# Editing a minibinder against a DUF3077 domain-containing protein

The target, a DUF3077 domain-containing protein: MKKIVPDPPSSPSKTFGTCQSSHPPLFSVRADVHAEDALVHAVLLLRGIHDTVDHYCQHLAEEPGRGMLWSVMHSAETAKALVEGLLDSMTAKAVS

The starting binder: SNNMNKLIAAIIEAVLGGNLAMLLKEGHDEEEVEKKMDELIEKAKKGEFEEVLKEAIKIAKEERKKKSSKFVELLISILELLLKFVKLLKN

Predicted structure:
């Protein structure tokens, strides 16, 4: 009898939030995100990284808190996942 | 579409002008970094996405050789994904 194990989701590269591999990913990008929405949100996240770090460097101590650094990394991971999900969606449609 | 091209330029600007520039300024002259990033951003606004992304990837990979970090790996990944996206739109 064949082992009936479904393949993993077709977009495991869309998952993120492992905290440097300390646990399985906590987040994923929905498969049905429209290209323009993904790009707009990725822009907002990347701008947010810059604005947050810039504000901290101008107004605060030399070292940002650990929570701020985690938020920056989370925003970057989310932006990457949004662009990756967009590409996966386009590649899947081109094949079909 | 013209809207998609504006969005591609905007994300390139966000990656280069804010994120990559921050990393480069740790080890390079701030004015030279800003000048180089602004040059690339202006090319992206003119629609020269492939050329800009290839150059940005080259710059980011050279920075990775000097000091590797999870953040620089994410920026490289985003740039490489954007390059693939731009190539798909042209083909």
């Amino acid at each position: 009898m064949k082992k009936i194990v479904p393949d993993p989701p077709s977009s495991p590269s869309k998952t993120f939030g492992t905290c440097q591999s300390s646990h399985p990913p906590l987040f994923s990008v929905r498969a049905d995100v429209h290209a323009e929405d993904a790009l707009v949100h990725a822009v907002l996240l990347l701008r947010g990284i810059h604005d947050t770090v810039d504000h901290y460097c101008q107004h605060l101590a030399e070292e940002p808190g650990r929570g701020m650094l985690w938020s920056v990394m989370h925003s970057a991971e989310t932006a990457k996942a949004l662009v990756e999900g967009l590409l996966d969606s386009m590649t899947a449609k081109a094949v079909s | 579409s013209n809207n998609m091209n504006k969005l591609i330029a905007a994300i390139i600007e966000a990656v280069l002008g804010g994120n990559l520039a921050m990393l480069l300024k740790e080890g390079h002259d701030e004015e030279e970094v800003e000048k180089k990033m602004d040059e690339l951003i202006e090319k992206a606004k003119k629609g020269e996405f492939e050329e800009v992304l290839k150059e940005a990837i080259k710059i980011a990979k050279e920075e990775r050789k000097k000091k590797s970090s999870k953040f620089v790996e994410l920026l490289i990944s985003i740039l490489e994904l954007l390059l693939k996206f731009v190539k798909l739109l042209k083909n």

All structures and effects on binding here are computational predictions, not measurements.

## A10Y, G18T and K70W

In the starting binder, our first baseline, A10 rests on target V43, G18 grazes H50 and K70 meets M73. How do these edits rate for predicted binding?

Very harmful, most likely. No reliable bound arrangement emerges, so contacts cannot identify the cause.

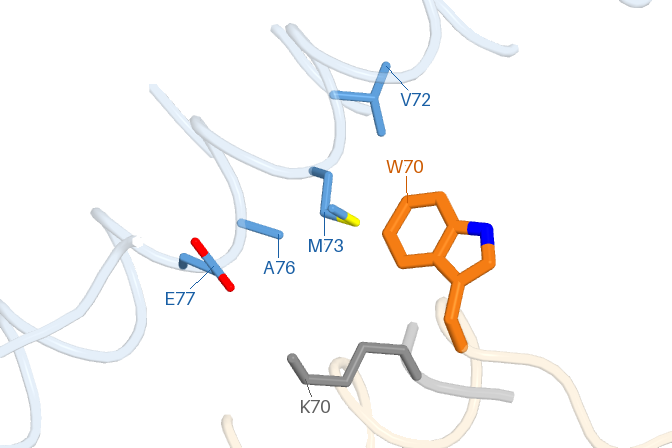
K70W, with the old side chain gray, the new one orange, and target V72, M73, A76 and E77 blue. Dashes in these pictures mark polar contacts in a single prediction; the text follows the consensus of the predictions, so the two can differ.

## V15I, G18I and A21L

Binder V15 touches target L46, G18 grazes H50, and A21 has no steady partner. True or false: these edits change predicted binding very little?

False; it improves greatly, and this candidate becomes the baseline. I15 keeps target L46, I18 covers I49 and H50, and L21 reaches H50, V53 and D54. The added nonpolar surface probably outweighs the contacts lost by binder N19 and M22.

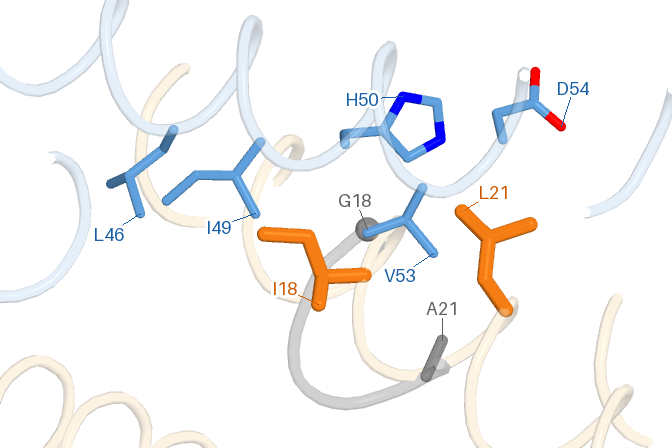
G18I and A21L beside target I49, H50, V53 and D54.

## A10K, I15H, L21H and I78V

Binder A10, I15 and I78 meet target V43, L46 and K80 respectively, while L21 spans H50, V53 and D54. Is predicted binding enhanced?

No, it is sharply diminished, with no dependable placement. Putting polar groups on nonpolar contacts may be responsible.

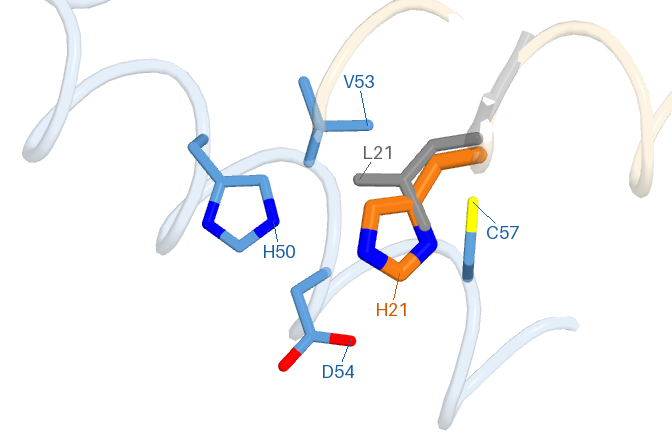
L21H beside target H50, V53 and D54.

## I15R, F71M and L74M

Binder I15 touches target L46; F71 and L74 together cover target I49, V72, M73, A76 and E77. Does this candidate weaken or strengthen the modelled association?

It weakens it greatly. R15 keeps target L46, but M71 loses I49 and A76, and M74 loses M73. Thinner packing and a charge beside leucine are both plausible costs.

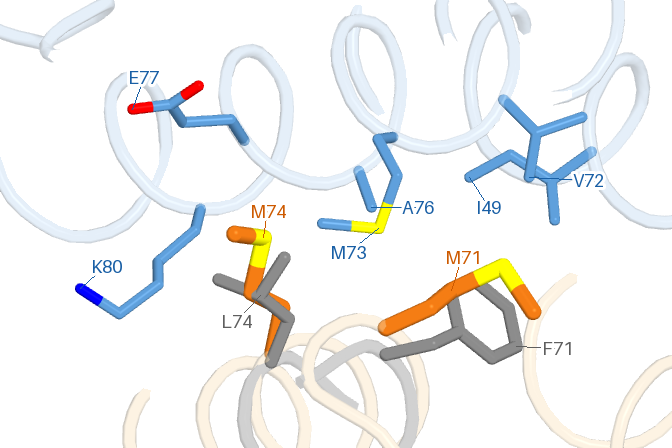
L74M and F71M beside target I49, M73 and A76.

## A14M, I15F and I18N

Binder A14 and I15 share target L46, A14 also meets R47, and I18 covers I49 and H50. With these edits, is binding predicted to drop?

Yes, steeply, and no convincing complex forms. Crowding near target L46 or losing the nonpolar binder I18 could contribute.

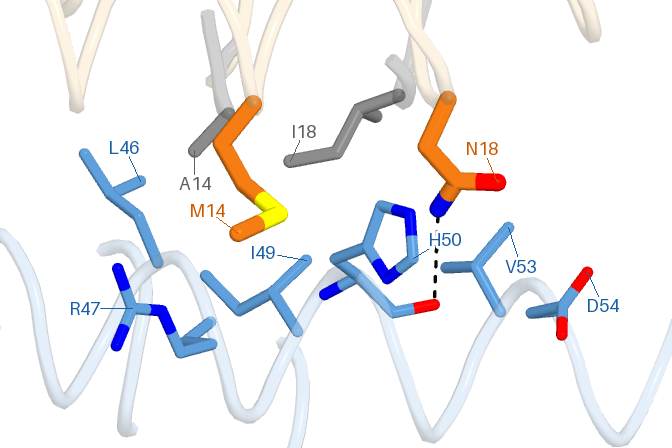
A14M and I18N beside target L46, R47, I49 and H50.

## M4Y, G17N, L88W and L89M

Binder M4 meets target L39, G17 grazes H50, and L88 and L89 share M90. Would these edits be expected to mature affinity?

No, predicted affinity erodes. Y4 adds target A35 and E36, N17 settles on H50, and W88 adds T91 and A94. However, M89 loses target M90 and binder A14 loses R47, which may outweigh those gains.

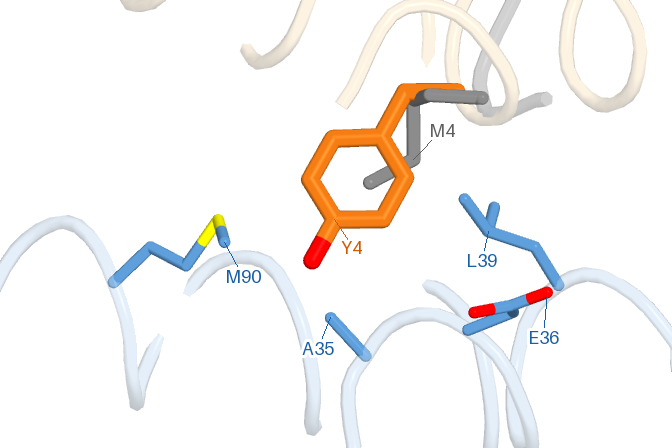
M4Y beside target A35, E36 and L39.

## L7K, I15F and L89A

Binder L7 lies against target E36, L39 and V40, I15 against L46, and L89 against M90. How does this candidate rate for predicted binding?

Most likely very harmful; its placement becomes uncertain. Lysine may suit the largely nonpolar patch poorly, though its effect is not isolated.

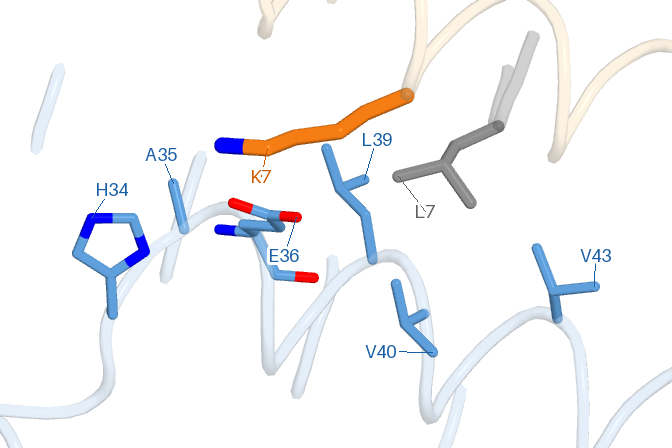
L7K beside target E36, L39 and V40.

## L7M, A14L and L81K

Binder L7 covers target E36, L39 and V40, A14 meets L46 and R47, and L81 touches E84. True or false: predicted binding hardly changes?

False; it deteriorates severely. M7 trades target E36 for V43, L14 adds V43 and H50, and K81 adds L87. These contacts do not explain the decline.

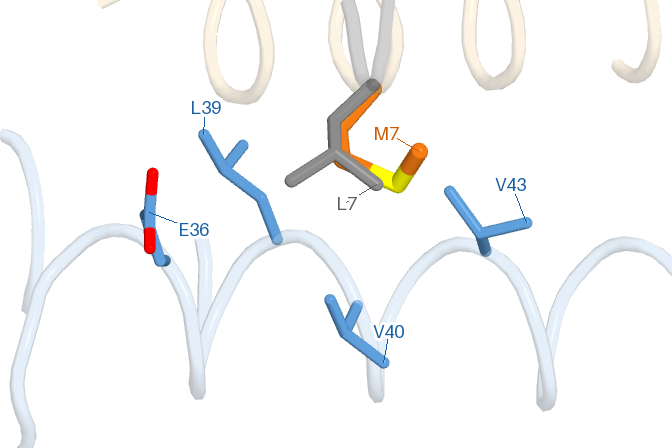
L7M beside target E36, L39, V40 and V43.

## N3H, I11Y and S77Y

Binder N3 grazes target E36, I11 nestles among L39, V43 and L46, and S77 meets K80. Do these edits enhance computed binding?

No, it falls heavily, leaving no trustworthy bound structure. The tyrosines may be too bulky for closely packed helices.

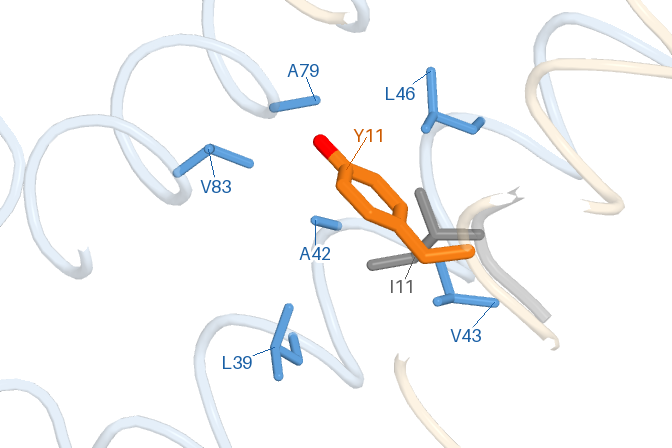
I11Y beside target L39, V43 and L46.

## S1K, A14Y, G17E and L88Q

Binder S1 and G17 brush target E36 and H50 respectively; A14 meets L46 and R47, and L88 meets M90. Does the predicted association weaken or strengthen?

Neither, so the baseline stays. Y14 adds target V43 and H50, while Q88 makes only glancing contacts and binder L21 loses H50. Position 14 apparently has room for a ring, although gains and losses may cancel.

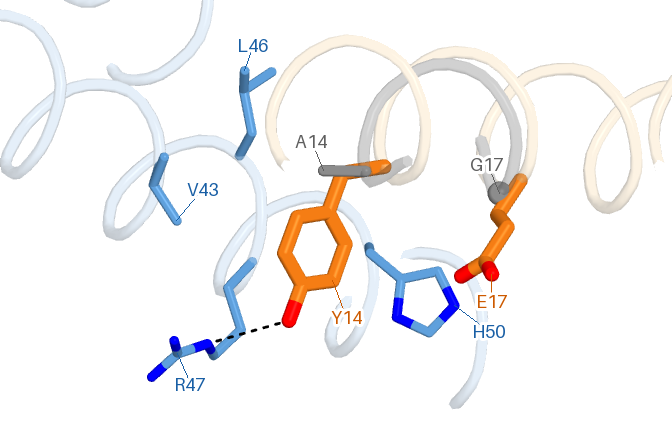
A14Y and G17E beside target V43, L46, R47 and H50.

## M22L, K25A, K70E and L81A

Binder M22 and K25 lack steady partners; K70 touches target M73, and L81 touches E84. If these edits are introduced, is binding predicted to drop?

No, it is predicted to rise, and all four enter the baseline. E70 keeps target M73 and hydrogen-bonds to Q20, despite the nearby negative charge of E77. A81 keeps target E84, while binder L74 gains K80 and I78 gains A79. The new bond and closer seating of the binder's fourth helix may both help.

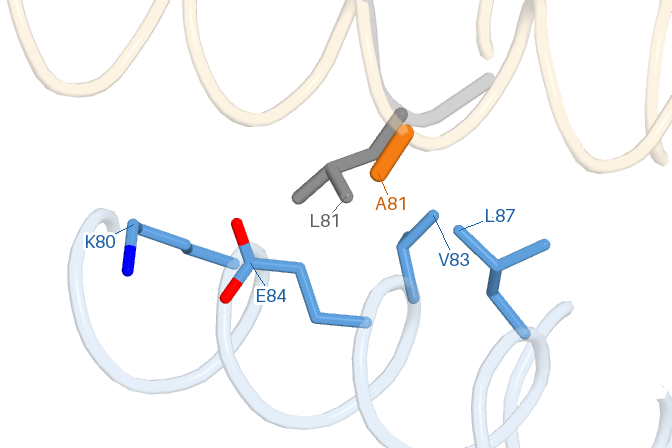
L81A beside target K80, V83, E84 and L87.

## I8L, I15L and G17A

Binder I8 has no lasting contact, I15 meets target L46, and G17 skims H50. Would this count as predicted affinity maturation?

No, computed affinity stays flat and the baseline stands. L15 keeps target L46, A17 rests on H50, and L8 brushes L39, which binder I11 loses. These conservative swaps seem only to redistribute packing.

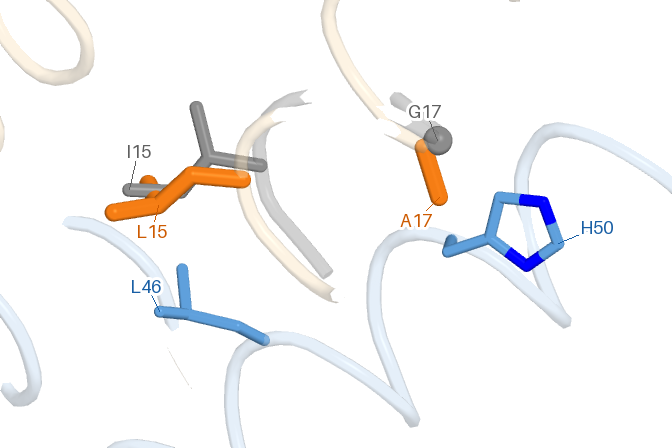
I15L and G17A beside target L46 and H50.

## A10M, I15T and F71D

Binder A10 meets target V43, I15 meets L46, and F71 sits among I49, V72, M73 and A76. How do these edits rate for modelled binding?

Very harmful, most likely, with no credible docking. Burying aspartate in a nonpolar pocket is a plausible cause, though the other edits may contribute.

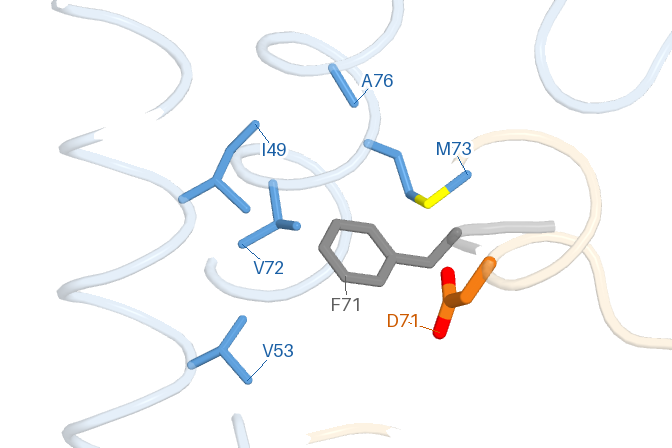
F71D beside target I49, V72, M73 and A76.

## A14T, L24T and K84Q

Binder A14 now touches only target L46, L24 has no steady partner, and K84 meets L87. True or false: predicted binding changes very little?

False; it improves, and this candidate becomes the baseline. T14 touches target L46 and R47, Q84 keeps L87, and T24 remains unengaged. Slightly fuller packing and removing a charge beside leucine could each help.

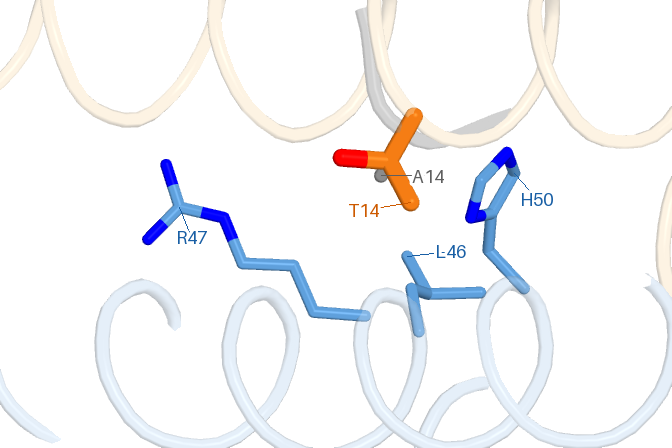
A14T beside target L46, R47 and H50.

## A10E, I15Q, F71L and F85W

Binder A10 meets target V43, I15 meets L46, F71 fills the pocket around I49 and A76, and F85 covers L86 and M90. Is predicted binding enhanced?

No, it is essentially unaltered, and the baseline holds. E10 forms a salt bridge with target R47, Q15 keeps L46, and W85 adds A35, L39 and L87. L71 loses target I49 and A76, perhaps offsetting those gains.

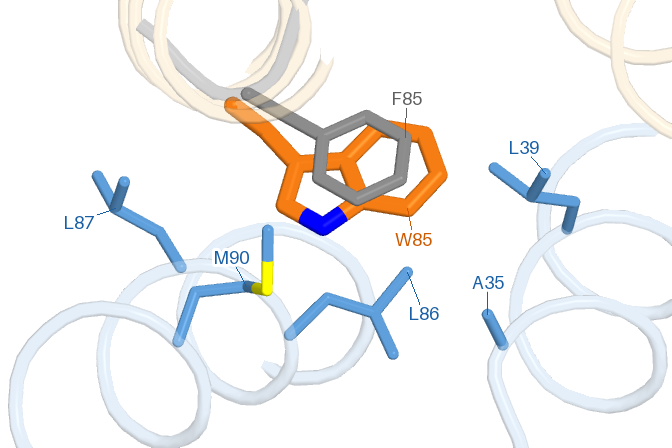
F85W beside target A35, L39, L86, L87 and M90.

## M4I, F71L and V72I

Binder M4 touches target L39, and F71 touches target I49, V72, M73 and A76; the binder's own V72 has no steady partner. Does the modelled association weaken or strengthen?

It does neither, so these edits are not kept. I4 adds target A35 and E36, while L71 loses M73 and A76. Leucine seems tolerable here, possibly with compensation from I4.

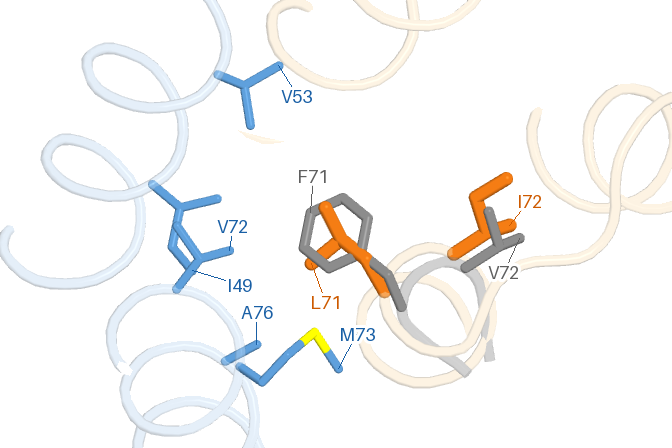
F71L and V72I beside target I49, V72, M73 and A76.

## What this target wants from a binder

The best design carries A14T, V15I, G18I, A21L, M22L, L24T, K25A, K70E, L81A and K84Q, and is predicted to bind far better than the start.

Its sequence: SNNMNKLIAAIIETILGINLLLLTAEGHDEEEVEKKMDELIEKAKKGEFEEVLKEAIKIAKEERKKKSSEFVELLISILEALLQFVKLLKN

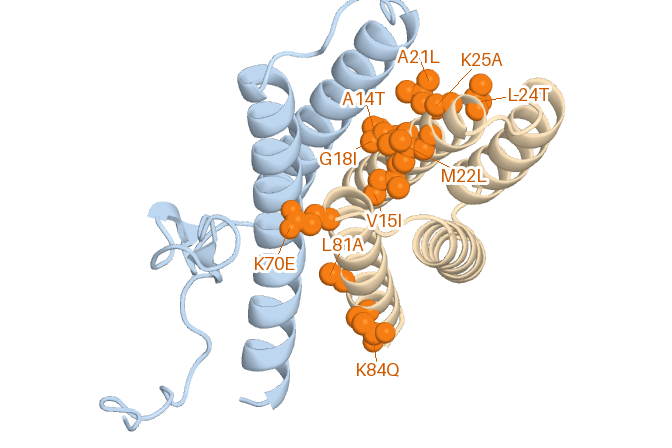
The final complex, with the target pale blue, the binder pale orange and side chains that differ from the start as orange spheres.

The predictions favor a largely nonpolar face built from the binder's first and fourth helices. On the first, L7 and I11 cover target L39, V40 and V43, and aliphatic I15, I18 and L21 extend the strip from target L46 to D54. Threonine suits position 14, though tyrosine appears tolerable, as do leucine and glutamine at 15.

On the fourth helix, they favor hydrophobic F71, L74, I78 and F85, alongside a hydrogen-bond acceptor at 70 for target Q20, a small residue at 81 and a neutral one at 84.

They argue against charge at binder positions 7, 15 and 71, polar residues at 18 and 21, and aromatic rings at 11 and 15. Because every candidate combines edits, each of these preferences remains an inference.